# Side-chain recognition between a minibinder and a Streptomyces peptidase inhibitor

The target was a Streptomyces protein of peptidase inhibitor family I36.

Target sequence: MRFRRTVGAAGAALAVAATTLTLAPSASAAKADCPRGYVCVWDTPSFEGEPTRMSQGDIETNLTSNTGIRIYNNGVHHQNADHIWYRVTKGDGEVVEGCPHYPPDTPNYRTVSGPVTFEWARWGGEC

Starting minibinder: QYFMFQAKGKMVYRDTDGKFYVSDDPSNPAAAREVTHDEALEFLREHFGPEVTAFFERRFPKAA

Folding the sequences together gives this model.
Amino acid sequence: MRFRRTVGAAGAALAVAATTLTLAPSASAAKADCPRGYVCVWDTPSFEGEPTRMSQGDIETNLTSNTGIRIYNNGVHHQNADHIWYRVTKGDGEVVEGCPHYPPDTPNYRTVSGPVTFEWARWGGEC
Amino acid sequence: QYFMFQAKGKMVYRDTDGKFYVSDDPSNPAAAREVTHDEALEFLREHFGPEVTAFFERRFPKAA
């Protein structure tokens, strides 16, 4: 039961418990689906749904989305290997690159909306 | 969409036809071997433990 005692402390939300409990397993793909030490990629421009890539290492496989992608660095400090460098090609051919920082610093994720192809993500140093 | 999980020098992925693959050499795609759903879960459980396995089961439930 990855519901893991599911409901965090509902302190303030006691009255709500009854309804949400009829739920299928939470489909929330919050950042929590990305384990510490990993880079994760969603094929949506949000954390909704589950990641389609989960990797401790570099990601060298393409991912195409009609709505967008989100790339999240849930890594840890490691000199020269704690920023996730990435490349995304948009439907019009524009290339977007970046290098999100590991938490808790920000930005630790990046979003590219619209039709896109995620090309790669590679661990590297500071940008 | 093609799903890929990679850690500890191993890879588990699921292609767009729903076939599962495991690999001990992520840098070499030809090293991957096709496995059944249950074999993929056992590989995950053996090498990555119950939390990763549970995520995989939630993402790719077995057909009823």

All structures and binding effects described here were predicted by computation, and none was measured.

## Round 1

Binder tyrosine 2 was changed to lysine and phenylalanine 5 to isoleucine. Tyr2, in the opening loop, had hydrogen-bonded through its backbone to target Arg53, while Phe5, in the first strand, lay against target Tyr38 and Met54.

Predicted binding was much stronger, and the variant became the template for further edits. Lys2 only grazed the target, and Ile5 kept Met54. Binder Gln6 gained a hydrogen bond to target Ser55, and binder Glu51 reached target Pro35. Branched isoleucine may suit the strand, although neither edit was tested alone.

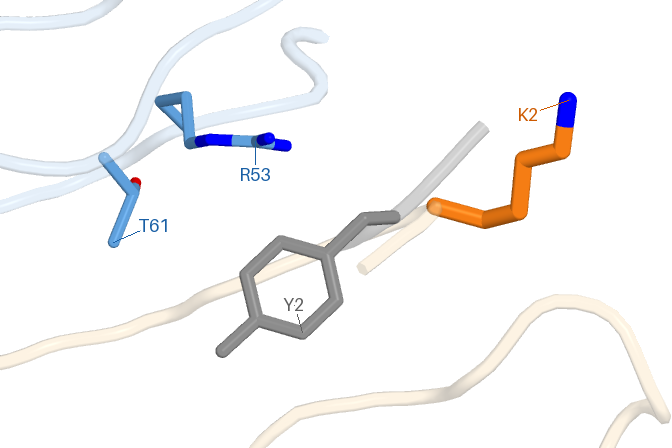
Tyrosine 2 to lysine near Arg53 and Thr61, with the old side chain gray, the new one orange and target residues blue. Each close-up shows one of several predicted models, with close polar atoms joined by dashes; the text counts only contacts that most of the models share.

## Round 2

The edits were glutamine 1 to glutamate, methionine 4 to arginine and arginine 58 to lysine. The Gln1 backbone had bonded to target Arg53. Met4, in the first strand, paired backbones with target Thr52 and Met54 and touched Arg53 and Ile59. Arg58, in the second helix, formed a salt bridge with target Asp33.

The combination was computed to be highly unfavorable. Backbone pairing and the salt bridge survived, but Glu1 disengaged and binder Gln6 lost hydrogen bonds. Arg4 lay against target Arg53, suggesting charge repulsion.

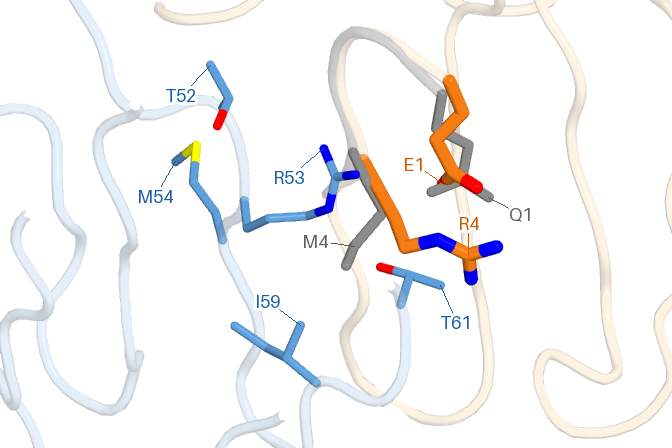
Methionine 4 to arginine and glutamine 1 to glutamate, with target Arg53, Ile59 and Thr61.

## Round 3

This round changed phenylalanine 3 to histidine, aspartate 17 to asparagine and threonine 53 to valine. Phe3, in the first strand, had rested on target Thr52 and Met54. Binder Asp17, in a loop, and Thr53, in the second helix, had no lasting target contact.

The edits were expected to enhance affinity, and all entered the template. His3 touched Thr52 and hydrogen-bonded to target Glu50, while binder Arg59 switched its salt bridge from Glu50 to target Asp33. Histidine offers a hydrogen-bond donor that phenylalanine lacks, a plausible advantage, though the other edits may have helped indirectly.

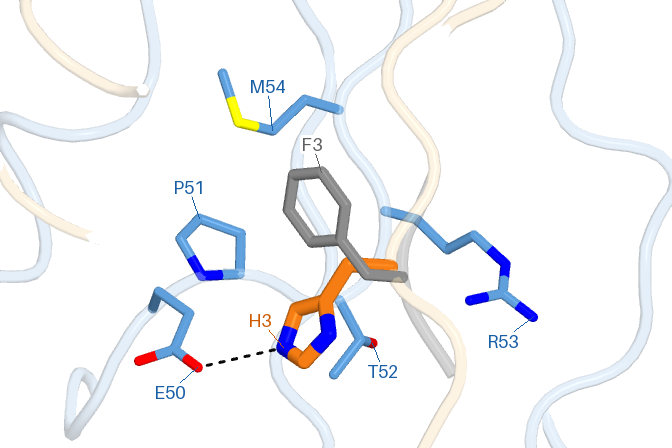
Phenylalanine 3 to histidine, with target Glu50, Thr52 and Met54.

## Round 4

Glutamine 1 to glutamate was paired with phenylalanine 55 to tyrosine. In this template, Gln1 touched target Thr52 and Leu63 and bonded to the Thr64 backbone. Phe55, in the second helix, nestled among target Asp33, Glu50, Pro51 and Met54.

Predicted binding was far weaker. Glu1 formed a salt bridge with target Arg53, but Tyr55 and binder Phe60 lost contact with Glu50, and binder His3 lost its hydrogen bond there. The added hydroxyl may have disturbed this cluster.

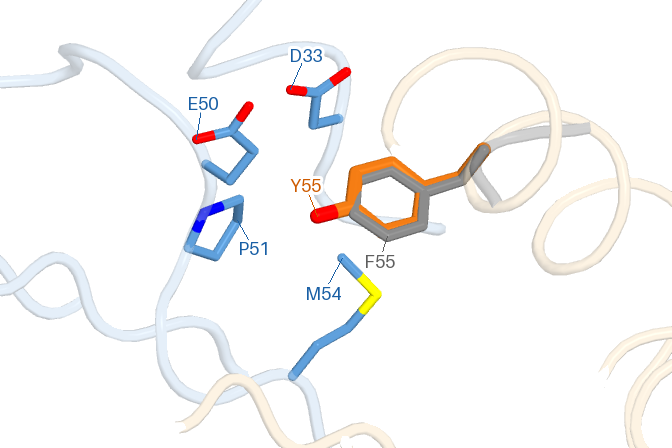
Phenylalanine 55 to tyrosine near target Glu50 and Met54, with the old binder laid onto the new pose.

## Round 5

Glutamate 51 was changed to aspartate, phenylalanine 55 to valine and phenylalanine 60 to isoleucine. Glu51, in the second helix, had touched target Pro35, and both Phe55 and the loop residue Phe60 had touched target Glu50.

The set was expected to reduce affinity sharply. Asp51 and Ile60 made no persistent contact, and Val55 retained only target Asp33 and Met54. The smaller side chains probably lacked reach.

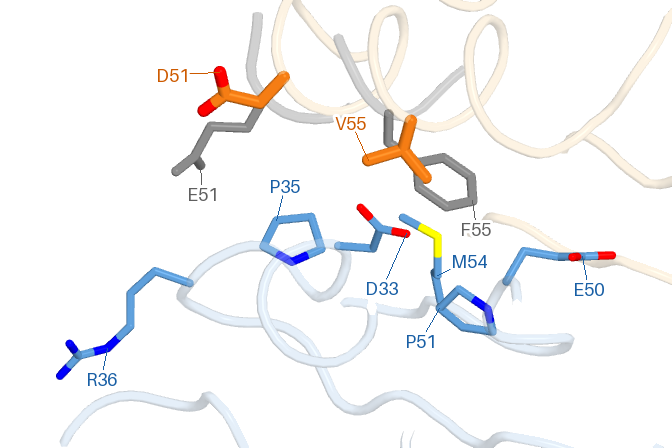
Phenylalanine 55 to valine and glutamate 51 to aspartate, with target Asp33, Pro35 and Met54.

## Round 6

Histidine 3 to leucine accompanied arginine 59 to lysine. His3 had bonded to target Glu50, and Arg59, in the second helix, had touched Glu50 and paired with target Asp33.

The pair was computed to be unfavorable. Lys59 preserved the salt bridge, but Leu3 touched only target Thr52, and binder Phe60 left Glu50. Leucine's inability to replace the histidine hydrogen bond was a likely contributor.

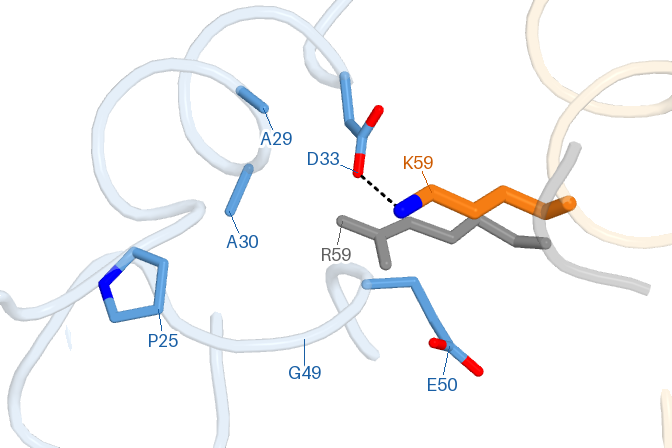
Arginine 59 to lysine, with target Asp33 and Glu50.

## Round 7

Tyrosine 13, in the second strand, was changed to isoleucine, as was leucine 44, in the first helix. Neither had been in sustained contact with the target.

Predicted binding was stronger, and both edits joined the template. The isoleucines also stayed off the target, so contacts did not explain the gain. An effect on the binder's own fold was possible.

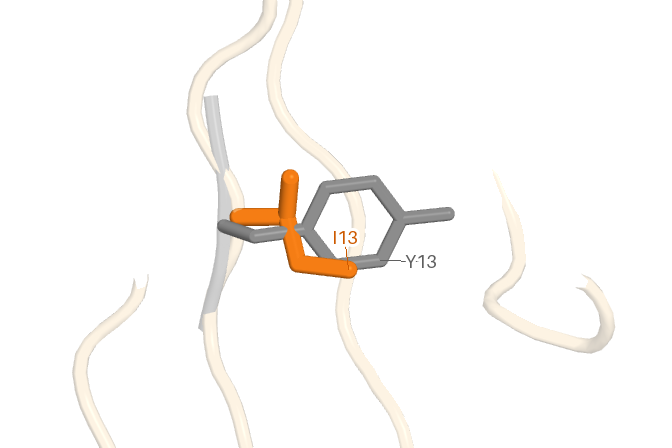
Tyrosine 13 to isoleucine, with no target residue near enough to draw.

## Round 8

The edits were alanine 7 to valine and phenylalanine 55 to methionine. Ala7, in the first strand, had fitted against target Tyr38 and Gln56, and Phe55 against the patch around target Pro51 and Met54.

This variant was computed to be strongly unfavorable and could not be placed reliably on the target. Crowding at position 7 or loss of the flat ring might have been responsible.

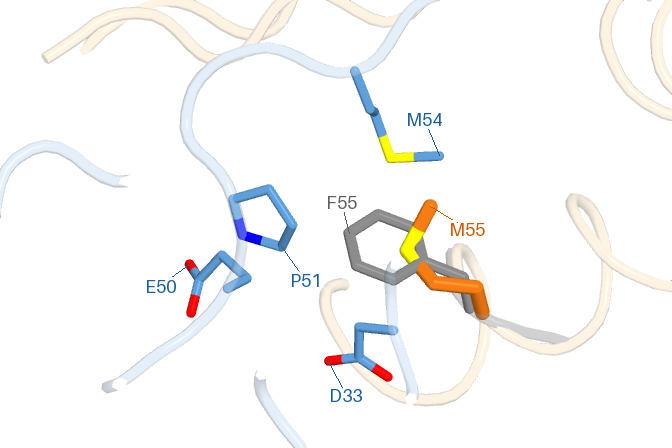
Phenylalanine 55 to methionine, with target Asp33, Glu50, Pro51 and Met54.

## Round 9

Phenylalanine 48 to methionine came with phenylalanine 55 to serine. Phe48, in the first helix, had merely brushed target Tyr38, whereas Phe55 covered the Pro51 and Met54 patch.

Predicted binding was much weaker. Met48 remained peripheral, and Ser55 exchanged the ring's packing for a hydrogen bond to the target Asp33 backbone. Binder His3 lost its hydrogen bond and Arg59 its salt bridge. A small polar group was apparently a poor substitute for a broad nonpolar surface.

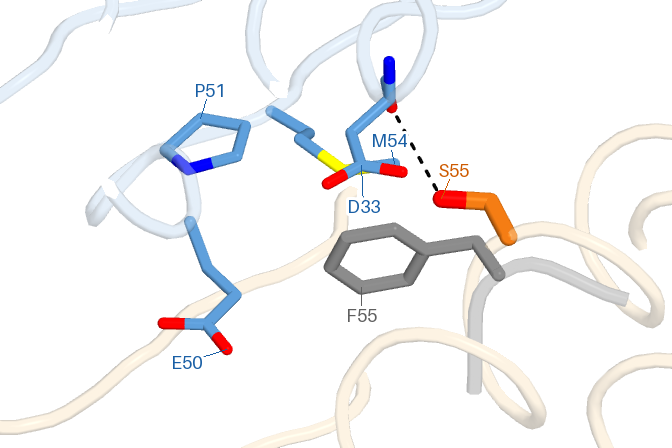
Phenylalanine 55 to serine, with target Asp33, Pro51 and Met54.

## Round 10

This round changed glutamine 1 to glutamate, methionine 4 to lysine and glutamine 6 to aspartate. Gln1 had contacted target Asp43, Thr52, Leu63 and Thr64, and Met4 had lain on Arg53 and Thr61. Gln6, in the first strand, had bonded to target Ser55 and the Asp58 backbone.

A large reduction in affinity was expected. Strand pairing persisted, but Glu1 came away, Asp6 lost those hydrogen bonds, and Lys4 brought positive charge close to Arg53. Repulsion and lost contacts probably added together.

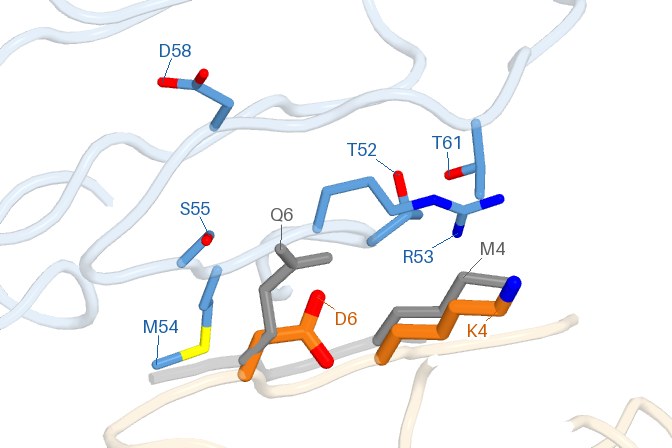
Glutamine 6 to aspartate and methionine 4 to lysine, with target Arg53, Ser55 and Asp58.

## Round 11

Lysine 2 was changed to isoleucine, phenylalanine 48 to leucine and phenylalanine 55 to aspartate. The Lys2 backbone had bonded to target Arg53, Phe48 had skimmed target Tyr38, and Phe55 had occupied its usual patch.

The result was computed to be very unfavorable, with no dependable bound arrangement. Aspartate would plausibly be repelled by target Asp33 and Glu50, which had flanked the ring.

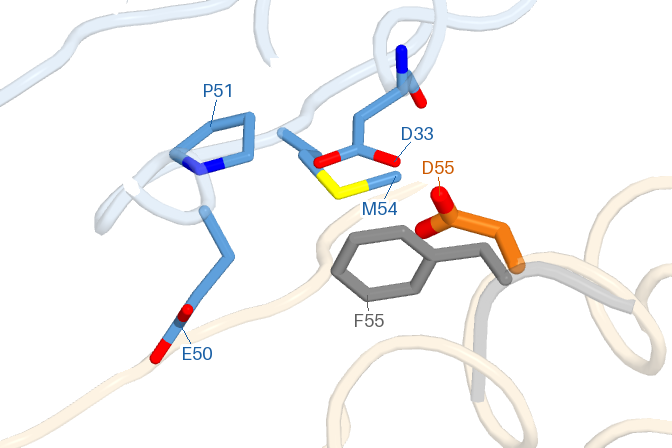
Phenylalanine 55 to aspartate near target Asp33 and Glu50, with the variant laid onto the earlier design's pose.

## Round 12

The edits were lysine 2 to methionine, isoleucine 5 to phenylalanine and glutamate 51 to glutamine. The old residues had contacted target Arg53, Met54 and Pro35, respectively.

Predicted binding was weaker. Those contacts remained, Met2 reached target Thr61, and Gln51 bonded to the target Ala32 backbone. However, binder His3 separated from target Glu50, a loss that may have outweighed the additions.

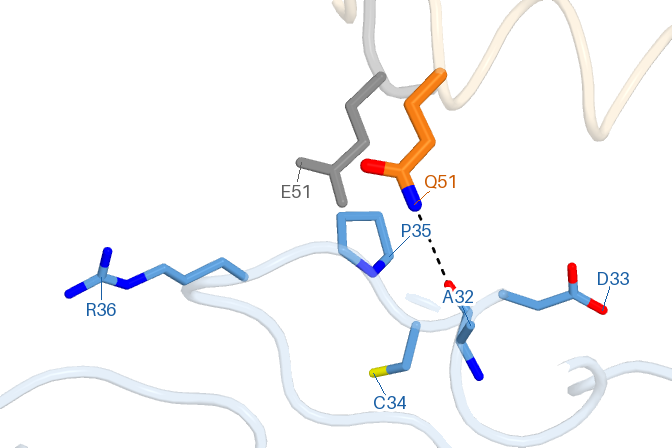
Glutamate 51 to glutamine, with target Ala32 and Pro35.

## Round 13

Lysine 2 to tyrosine was combined with glutamate 51 to arginine. Lys2 had held target Arg53 through its backbone, and Glu51 had leaned on target Pro35.

Together they were expected to reduce affinity. Tyr2 engaged Arg53 more extensively, but Arg51 found no stable partner and binder Met4 lost target Thr61. The added Arg53 contacts seemingly could not offset the lost packing.

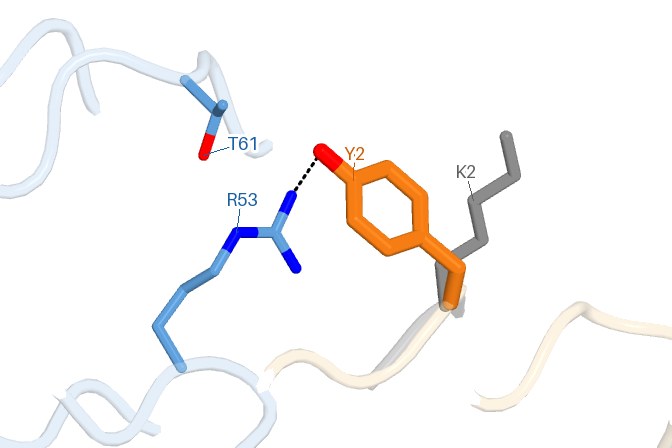
Lysine 2 to tyrosine, with target Arg53 and Thr61.

## Round 14

Isoleucine 5 and phenylalanine 55 were each changed to leucine. Both had rested on target Met54.

The edits were computed to be highly unfavorable. Leu5 kept that contact, but Leu55 lay on target Asp33 and Pro35, having left Glu50, Pro51 and Met54. Hydrophobicity alone appeared insufficient to reproduce the ring's fit.

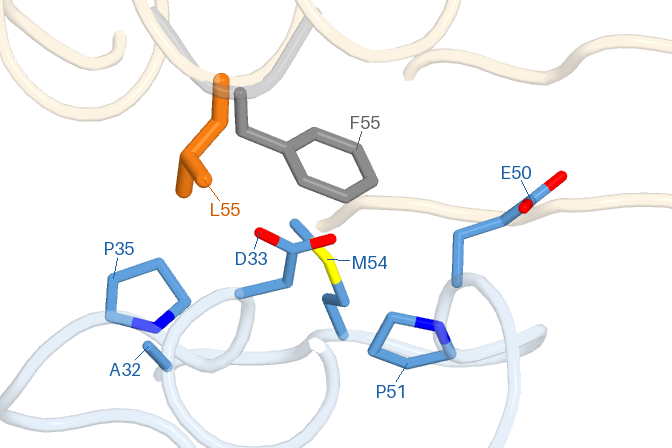
Phenylalanine 55 to leucine, with target Asp33, Pro35, Pro51 and Met54.

## Round 15

Methionine 4 was changed to glutamate, lysine 8 to leucine and glutamate 51 to glutamine. Met4 had touched target Arg53 and Thr61, the loop residue Lys8 had grazed target Gln56, and Glu51 had met target Pro35.

Predicted binding was weaker. Yet Glu4 gained a salt bridge to Arg53 and a hydrogen bond to Thr61, Gln51 bonded to the target Arg36 backbone, and Leu8 stayed marginal. The contacts did not explain the loss, though stripping water from a carboxylate can be costly.

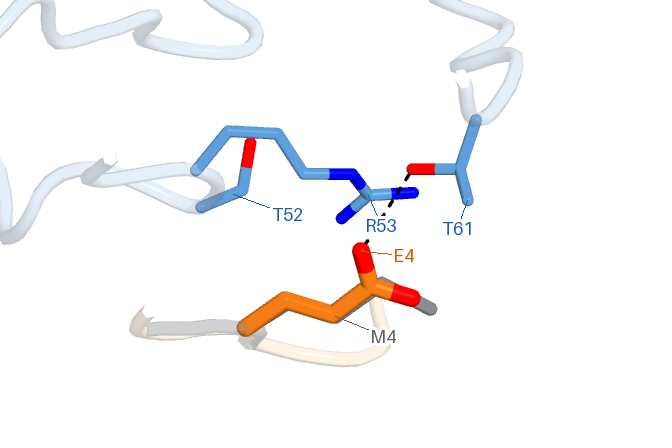
Methionine 4 to glutamate, with target Arg53 and Thr61.

## Round 16

In the first strand, histidine 3 was changed to phenylalanine, methionine 4 to aspartate and glutamine 6 to phenylalanine. His3 had bonded to target Glu50, while Met4 and Gln6 paired with the target backbone from Thr52 to Gln56.

The combination was expected to reduce affinity greatly, and no trustworthy complex emerged. Removing the hydrogen-bonding side chains at positions 3 and 6 may have contributed.

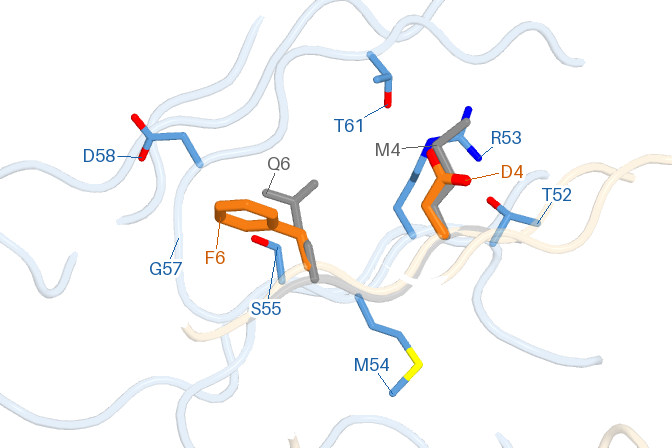
Glutamine 6 to phenylalanine and methionine 4 to aspartate, with target Arg53, Ser55 and Asp58.

## Round 17

Methionine 4 to threonine was paired with isoleucine 5 to phenylalanine. Met4 had spanned target Arg53 and Thr61, and Ile5 had touched target Met54.

Predicted binding was far weaker. Backbone pairing held and Phe5 still met Met54, but the shorter Thr4 no longer reached Thr61. These modest differences did not fully account for so large a loss.

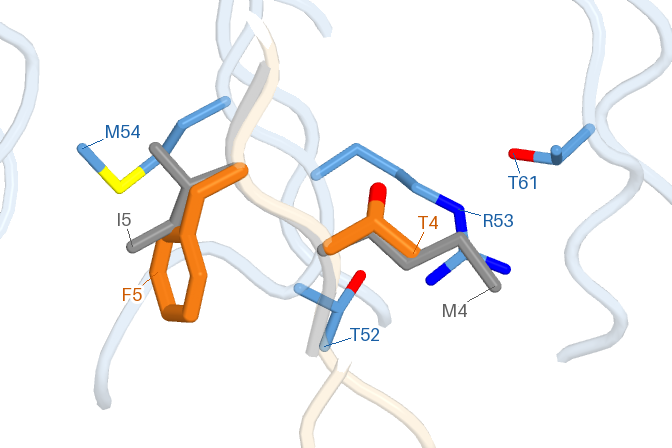
Methionine 4 to threonine and isoleucine 5 to phenylalanine, with target Arg53, Met54 and Thr61.

## What the target wants from a binder

The best design was the template from round 7, carrying Lys2, His3, Ile5, Ile13, Asn17, Ile44 and Val53. Its predicted binding was much stronger than that of the starting minibinder.

Final sequence: QKHMIQAKGKMVIRDTNGKFYVSDDPSNPAAAREVTHDEALEFIREHFGPEVVAFFERRFPKAA

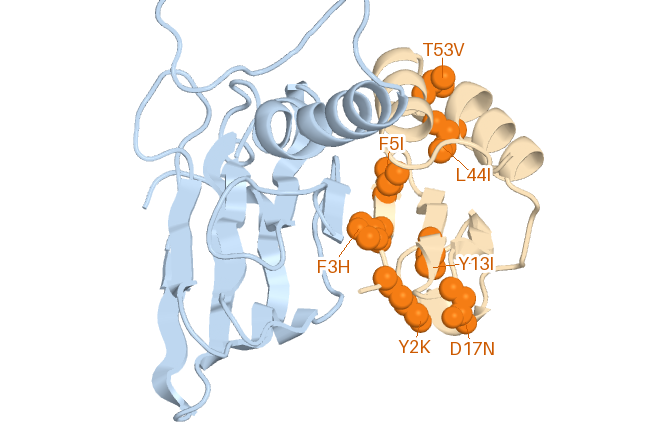
The final complex, with the target pale blue, the binder pale orange and side chains that differ from the start as orange spheres.

The predictions favored a binder strand paired with the backbone of target Thr52, Met54 and Gln56. Along it they preferred a hydrogen-bonding histidine at position 3 for target Glu50, a long neutral methionine at 4 across target Arg53 and Thr61, and isoleucine at 5 on Met54. Glutamine at 6 reached target Ser55 and Asp58, and a small alanine at 7 sat against target Tyr38.

On the second helix, the predictions favored phenylalanine at 55 against target Asp33, Glu50, Pro51 and Met54. Every variant that replaced it had much weaker predicted binding, although each carried other edits. Support came from binder Glu51 on target Pro35, binder Arg58 and Arg59 paired with target Asp33, and binder Phe60 on target Glu50.

With the same caution about combined edits, the predictions argued against glutamate at binder position 1, charged or short residues at 4, and replacing Gln6 or Glu51. New hydrogen bonds or salt bridges did not by themselves ensure stronger predicted binding.